The starting design is a 92-residue helical minibinder directed against an HPr family phosphocarrier protein from Eubacteriales. All structures and binding effects described here come from prediction, and none has been measured.

Target sequence: MTKVRISFWDMDSIIKFMEITGTYSYNMELSCGNYVVDAKSVLAVFAMRTARNLELRIHSSECDDLLRDLEVYRDQWKLEHETMAIC

Starting design: GKSPEELIAELEESFKKEPAVSKEQEKLEALVIYLLKKAAKAGEMSPEEAKEHNRELLELLRAIKKNPAMIRKLEKDAEIILEIGNEIRKRQ

Predicted structure:
Amino acid sequence: MTKVRISFWDMDSIIKFMEITGTYSYNMELSCGNYVVDAKSVLAVFAMRTARNLELRIHSSECDDLLRDLEVYRDQWKLEHETMAIC
Amino acid sequence: GKSPEELIAELEESFKKEPAVSKEQEKLEALVIYLLKKAAKAGEMSPEEAKEHNRELLELLRAIKKNPAMIRKLEKDAEIILEIGNEIRKRQ
Repeated sequence: MTKVRISFWDMDSIIKFMEITGTYSYNMELSCGNYVVDAKSVLAVFAMRTARNLELRIHSSECDDLLRDLEVYRDQWKLEHETMAIC
Repeated sequence: GKSPEELIAELEESFKKEPAVSKEQEKLEALVIYLLKKAAKAGEMSPEEAKEHNRELLELLRAIKKNPAMIRKLEKDAEIILEIGNEIRKRQ
């Protein structure tokens, strides 16, 4: 099982996330507090979108392809402000 | 705890308490309820049917994005929607 922290910042980021996860066959869950939902459940992911401590759980130890596609979601602070000096 | 069907009924009643401001919003509200009821029966879906269901939900979200009043309504009911997702997952 692979666990990664993720964040969303607008409706387009959620839509793109759902497009990406929908192309993979991995079993995935999104956790926020006491709630755990299927990461492919569009409306439940929408409901979680503003939570600070979202944990994506991927039921595979070998998912580098998915993790590469999701890199942009793993650090909201890197993508939220284009004026940030992160490089 | 409450079943997904009970929670969906609560969401539908919550939608009725605040009437839609447009026919487009009214249609989006109906689609949300319809697709959530379908999701509650996901264990009866083939992999092909489940894939098509997810495509329908994604298209719904794209339509909701264009409707600020619908976005606000979903935000008001976010906890109920989250509980629905949680209970559907537990069923599987």

The binder sits on the target mainly through helices 3 and 4, while Val32 and Leu36 of helix 2 rest against target Leu43. Helix 3 covers target Met11, Ile15, Met18 and Val42, and helix 4 lies across target Tyr35, Leu43, Phe46, Ala47 and Met48. Salt bridges join binder Arg62, Lys65, Glu75 and Arg89 to target Glu19, Asp12, Arg49 and Glu29, respectively. Each variant is made from, and compared with, the best design so far, called the incumbent.

## Variant 1: Leu36Lys

The Leu36Lys variant is expected to be a weaker binder. Leucine in helix 2 touches target Leu43, whereas lysine makes no lasting contact with the target. Binder Asn54 gains backbone hydrogen bonds to target Lys40 and Val42, but binder Ile81 loses target Ala47, and binder Leu82 loses target Tyr35 and Met48. A charged side chain probably covers Leu43 poorly and unsettles the fit of helix 4. The starting design remains the incumbent.

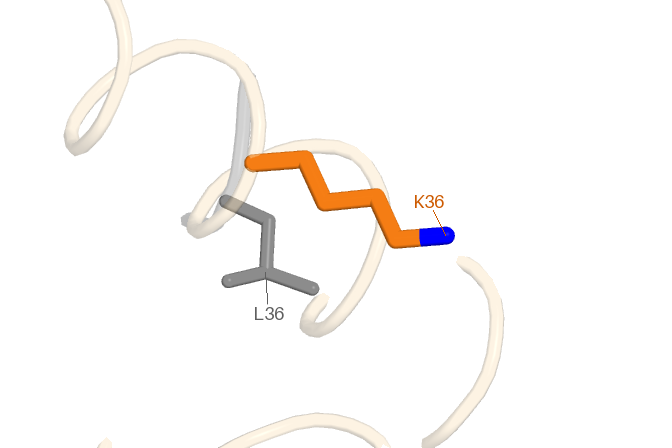
Leu36Lys, with the old binder laid onto the new pose, the old side chain gray and the new one orange; target residues, blue in these close-ups, are too distant to be drawn. Dashes in these pictures mark polar contacts in a single prediction; the text counts only contacts that most of the models share.

## Variant 2: Leu61Glu

With Leu61Glu, predicted binding is much weaker. This helix 3 leucine nestles among target Met11, Ile15 and Val42. Glutamate touches the same residues and also Phe46, so the likely problem is the cost of burying a carboxylate among nonpolar groups. Leucine is retained.

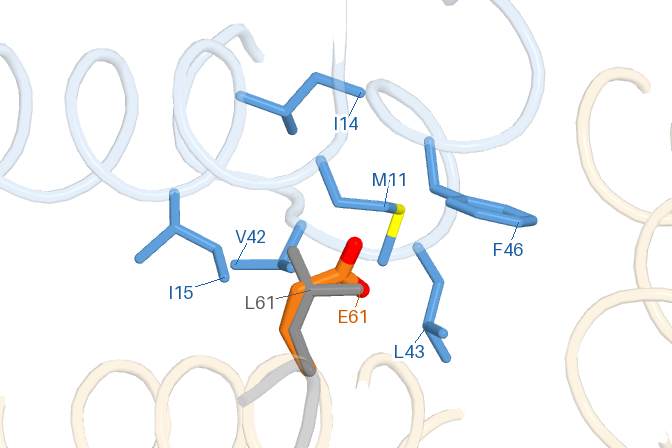
Leu61Glu with target Met11, Ile14, Ile15, Val42, Leu43 and Phe46.

## Variant 3: Leu57Ala/Leu58His

The helix 3 pair Leu57Ala/Leu58His is predicted to be neutral. Alanine still reaches target Val42, and histidine keeps target Met18 while exchanging Glu19 for Val42. Neither leucine appears essential, although opposing effects could cancel. The pair is not adopted.

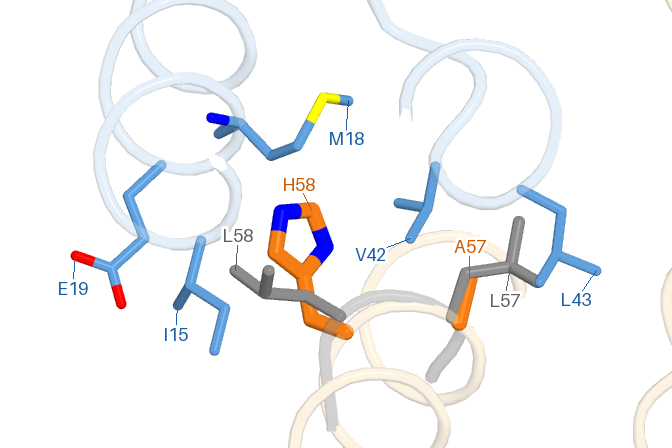
Leu57Ala/Leu58His with target Ile15, Met18, Glu19, Val42 and Leu43.

## Variant 4: Gly85Ala

Gly85Ala leaves predicted binding about the same. Glycine in helix 4 only grazes target Val36, Val37 and Ala44, while the added methyl group settles against Val37. There seems to be room for alanine but little to gain from it, and glycine stays.

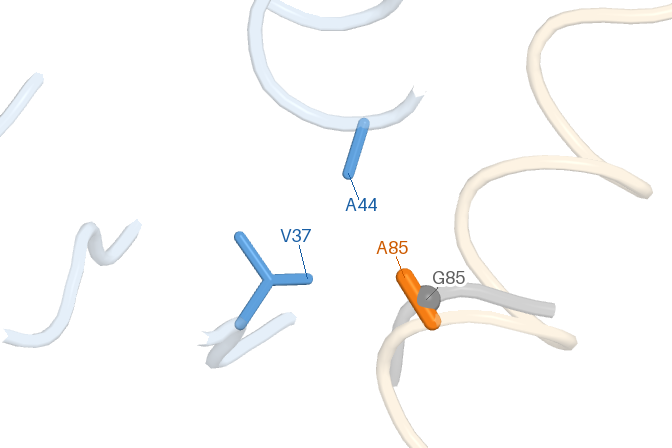
Gly85Ala with target Val37 and Ala44.

## Variant 5: Glu83Lys

By the model, Glu83Lys is about as likely to bind as the incumbent. Both side chains lean from helix 4 onto target Tyr35, suggesting that this contact depends on their aliphatic stems more than their charge. The incumbent is unchanged.

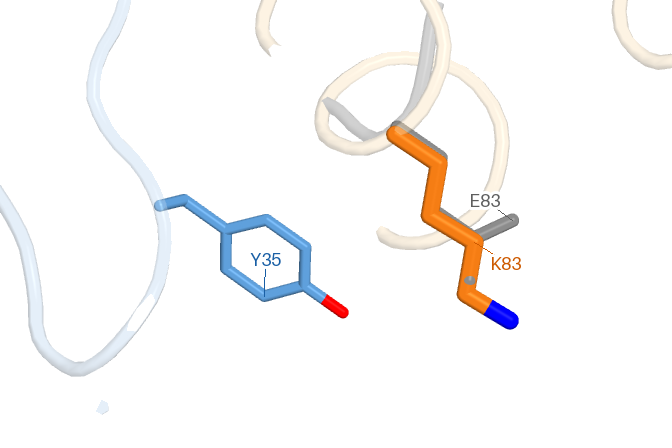
Glu83Lys with target Tyr35.

## Variant 6: Asn86Gln

Asn86Gln is predicted to be beneficial. Both amides, projecting from helix 4, contact target Tyr35 and hydrogen-bond to the backbone of Val36 in the same strand. The extra methylene may allow a more relaxed geometry, but the contacts themselves do not explain the gain. This variant becomes the incumbent.

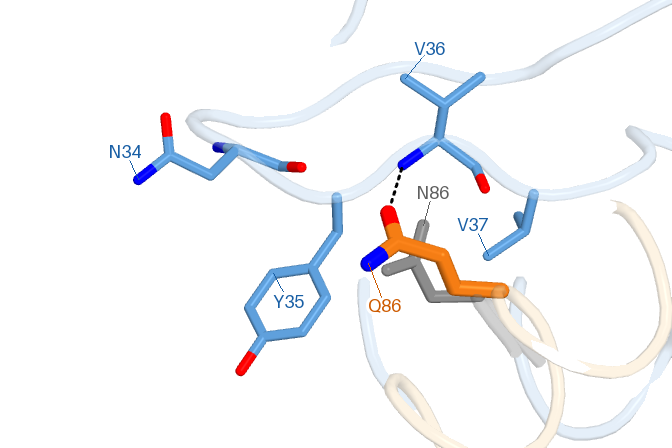
Asn86Gln with target Asn34, Tyr35, Val36 and Val37.

## Variant 7: Glu75Arg

Predicted binding is weaker with Glu75Arg. Glutamate in helix 4 forms a salt bridge with target Arg49, whereas arginine loses that partner and merely brushes target Thr83 and Met84. Replacing attraction with like-charge repulsion is the probable cause, and the mutation is discarded.

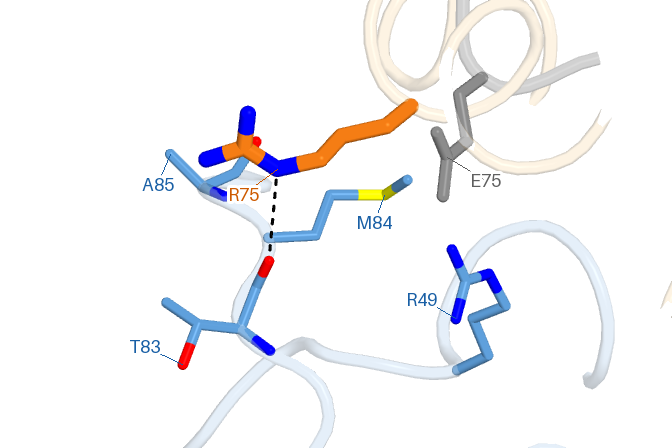
Glu75Arg with target Arg49, Thr83, Met84 and Ala85.

## Variant 8: Lys51Ala

Lys51Ala is predicted to be neutral. Neither residue at this helix 3 position engages the target consistently, so shortening the side chain appears to cost the interface nothing. The incumbent keeps its lysine.

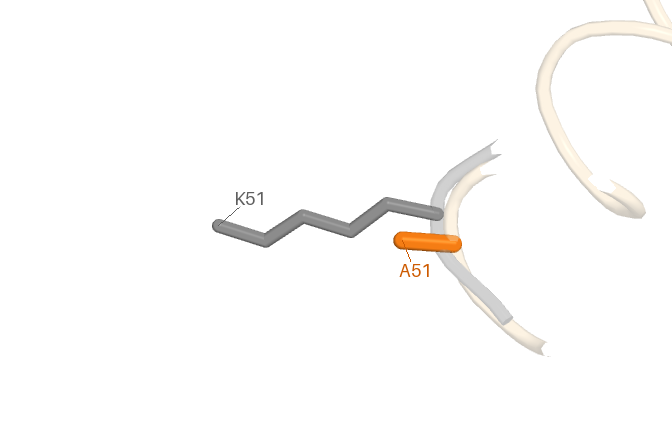
Lys51Ala, with no target residue near enough to be drawn.

## Variant 9: Leu74Ile/Ile81Glu

The Leu74Ile/Ile81Glu variant is much less likely to bind, by the model. In helix 4 of the incumbent, Leu74 meets target Phe46, and Ile81 covers target Leu43 and Ala47. The variant cannot be placed reliably on the target, so its contacts are unknown. A charge facing that nonpolar surface is a plausible cause, but the altered branching at position 74 may also contribute. Neither mutation is carried forward.

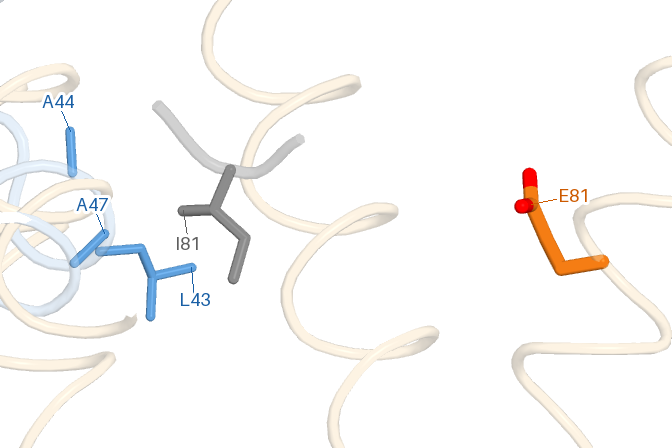
Ile81Glu, with the variant laid onto the earlier design's pose beside target Leu43, Ala44 and Ala47.

## Variant 10: Lys51Arg

Lys51Arg makes no appreciable difference to predicted binding. Arginine, like lysine and alanine before it, finds no regular partner on the target, consistent with a position outside the interface. The incumbent stands.

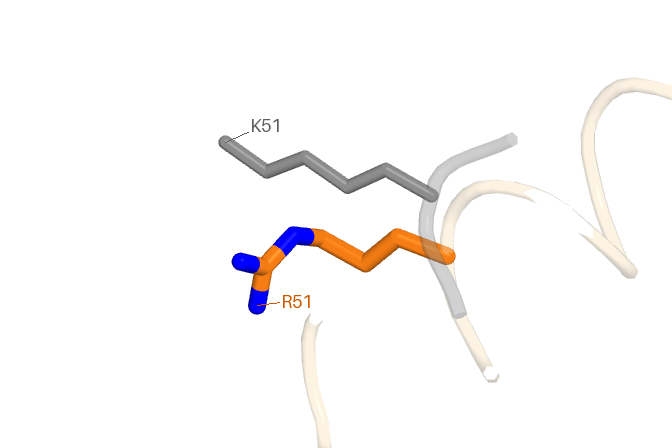
Lys51Arg, with no target residue within drawing range.

## Variant 11: Lys65Glu

Lys65Glu is predicted to be deleterious. Glutamate preserves the helix 3 contact with target Met11 but loses the salt bridge to Asp12, presumably leaving two acids close together. A new contact between binder Leu58 and target Val42 does not appear to compensate. Lysine is retained.

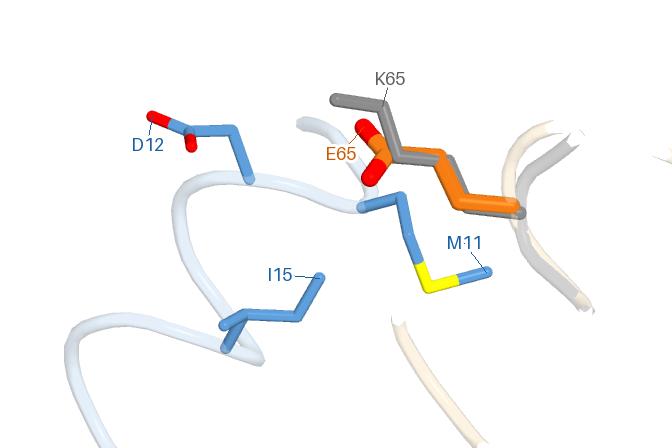
Lys65Glu with target Met11, Asp12 and Ile15.

## Variant 12: Arg62His/Arg89Asn

Arg62His/Arg89Asn is expected to give a weaker binder. In helix 3, histidine still touches target Ile15 but does not pair with Glu19. In helix 4, asparagine keeps target Val37, loses Val36 and replaces the salt bridge to Glu29 with a hydrogen bond. The lost charge pairs probably explain the result, though the share of each mutation is unknown. Both arginines stay.

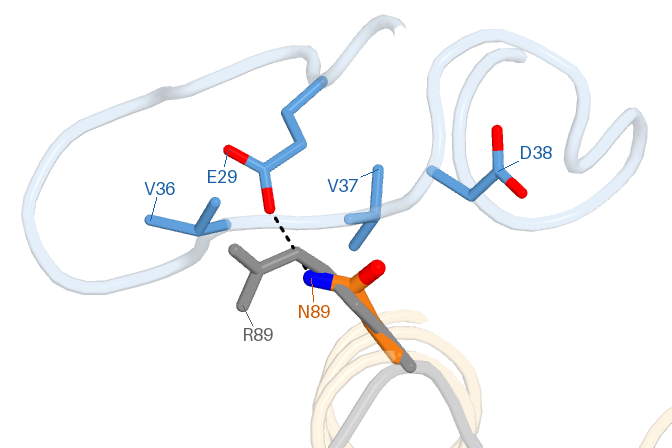
Arg89Asn with target Glu29, Val36, Val37 and Asp38.

## Variant 13: Leu57Gln

With Leu57Gln, predicted binding is stronger. Glutamine preserves the helix 3 contact with target Val42 and adds hydrogen bonds to the backbone of Lys40 and Val42. Nearby, binder Leu60 gains target Leu43, and binder Leu61 trades target Phe46 for Ile14. The amide probably satisfies backbone groups where a loop enters a target helix, which neither leucine nor the earlier alanine can do. This variant is the new incumbent.

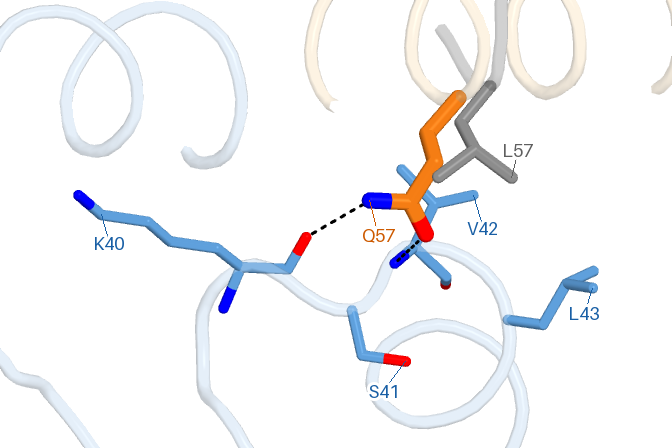
Leu57Gln with target Lys40, Ser41, Val42 and Leu43.

## Variant 14: Glu75Asp/Leu82Ile

The Glu75Asp/Leu82Ile variant is expected to be a stronger binder. In helix 4, aspartate keeps the salt bridge to target Arg49 but gives up glutamate's packing against Arg49 and Phe46, while isoleucine retains target Tyr35, Ala47 and Met48. Binder Leu61, Ile64 and Ile71 now close around target Phe46, although binder Gln57 loses its bond to target Lys40 and binder Ala78 loses target Ala47. Better burial of Phe46 may underlie the gain, which cannot be assigned to either mutation alone. Both enter the incumbent.

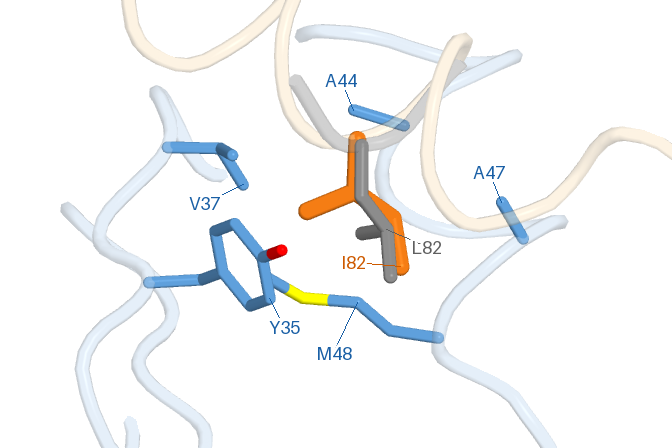
Leu82Ile with target Tyr35, Val37, Ala44, Ala47 and Met48.

## Variant 15: Lys16Glu/Ala20Glu

Together, Lys16Glu/Ala20Glu are predicted to be neutral. These positions, in helix 1 and the following loop, have no persistent target contact before or after mutation, which probably explains why the added negative charge is tolerated. Binder Ile64 loses target Phe46 without evident cost. The pair is not kept.

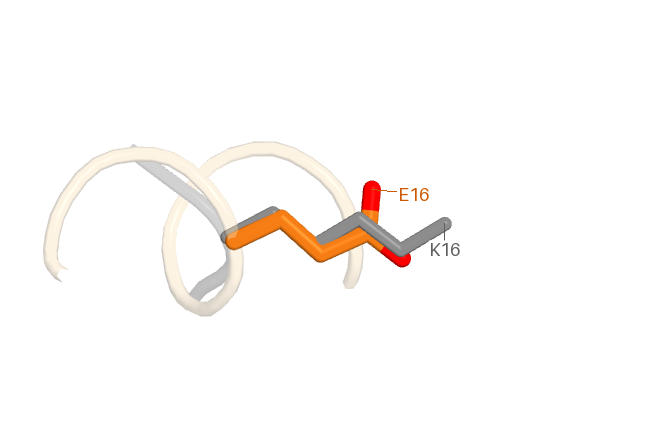
Lys16Glu, with no target residue close enough to appear.

## Variant 16: Val32Ile

By the model, Val32Ile is neither more nor less likely to bind. Both branched side chains reach from helix 2 to target Leu43, and the extra carbon brings no new partner. Valine stays.

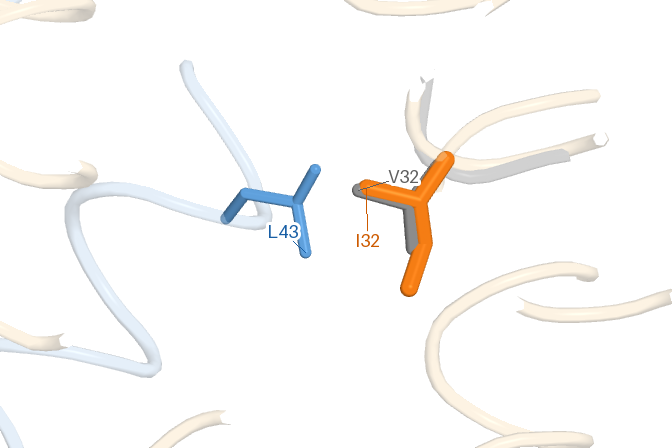
Val32Ile with target Leu43.

## Final design and preferences of the target

The best design overall is variant 14, which carries Leu57Gln/Glu75Asp/Leu82Ile/Asn86Gln. Its interface is modelled with confidence, and its predicted binding is much stronger than that of the starting design.

Final design: GKSPEELIAELEESFKKEPAVSKEQEKLEALVIYLLKKAAKAGEMSPEEAKEHNREQLELLRAIKKNPAMIRKLDKDAEIIIEIGQEIRKRQ

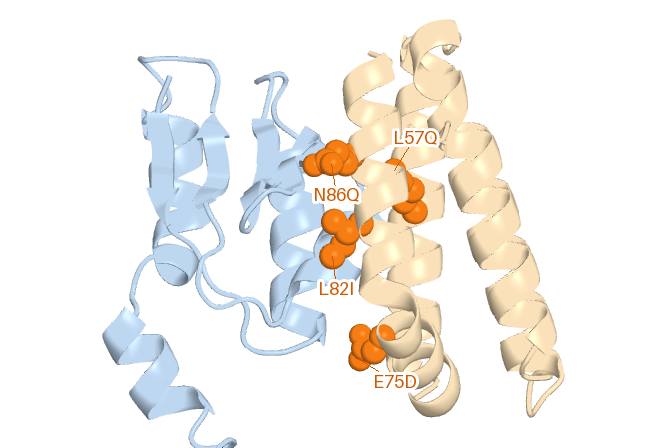
The whole final complex, with the target pale blue, the binder pale orange and side chains that differ from the start shown as orange spheres.

The predictions favor a nonpolar center. Binder Leu61 fills the patch formed by target Met11, Ile14, Ile15, Val42 and Phe46, and binder Ile64, Ile71 and Leu74 further enclose Phe46. Binder Val32, Leu36, Leu60 and Ile81 surround target Leu43, while binder Ile82 covers target Tyr35, Ala47 and Met48.

Around this center, they favor glutamines at binder positions 57 and 86, bonding to the backbone of target Val42 and Val36. They also favor complementary charges: an acid at binder position 75 for target Arg49, lysine at 65 for target Asp12 and, on joint evidence, arginines at 62 and 89 for target Glu19 and Glu29. Binder positions 16, 20, 32, 51, 58, 83 and 85 tolerate the substitutions tried, without predicted gain.

The changes to avoid, according to the predictions, are reversing or removing those paired charges and putting a charge on the nonpolar face, at binder position 36, probably at 81, and especially at 61.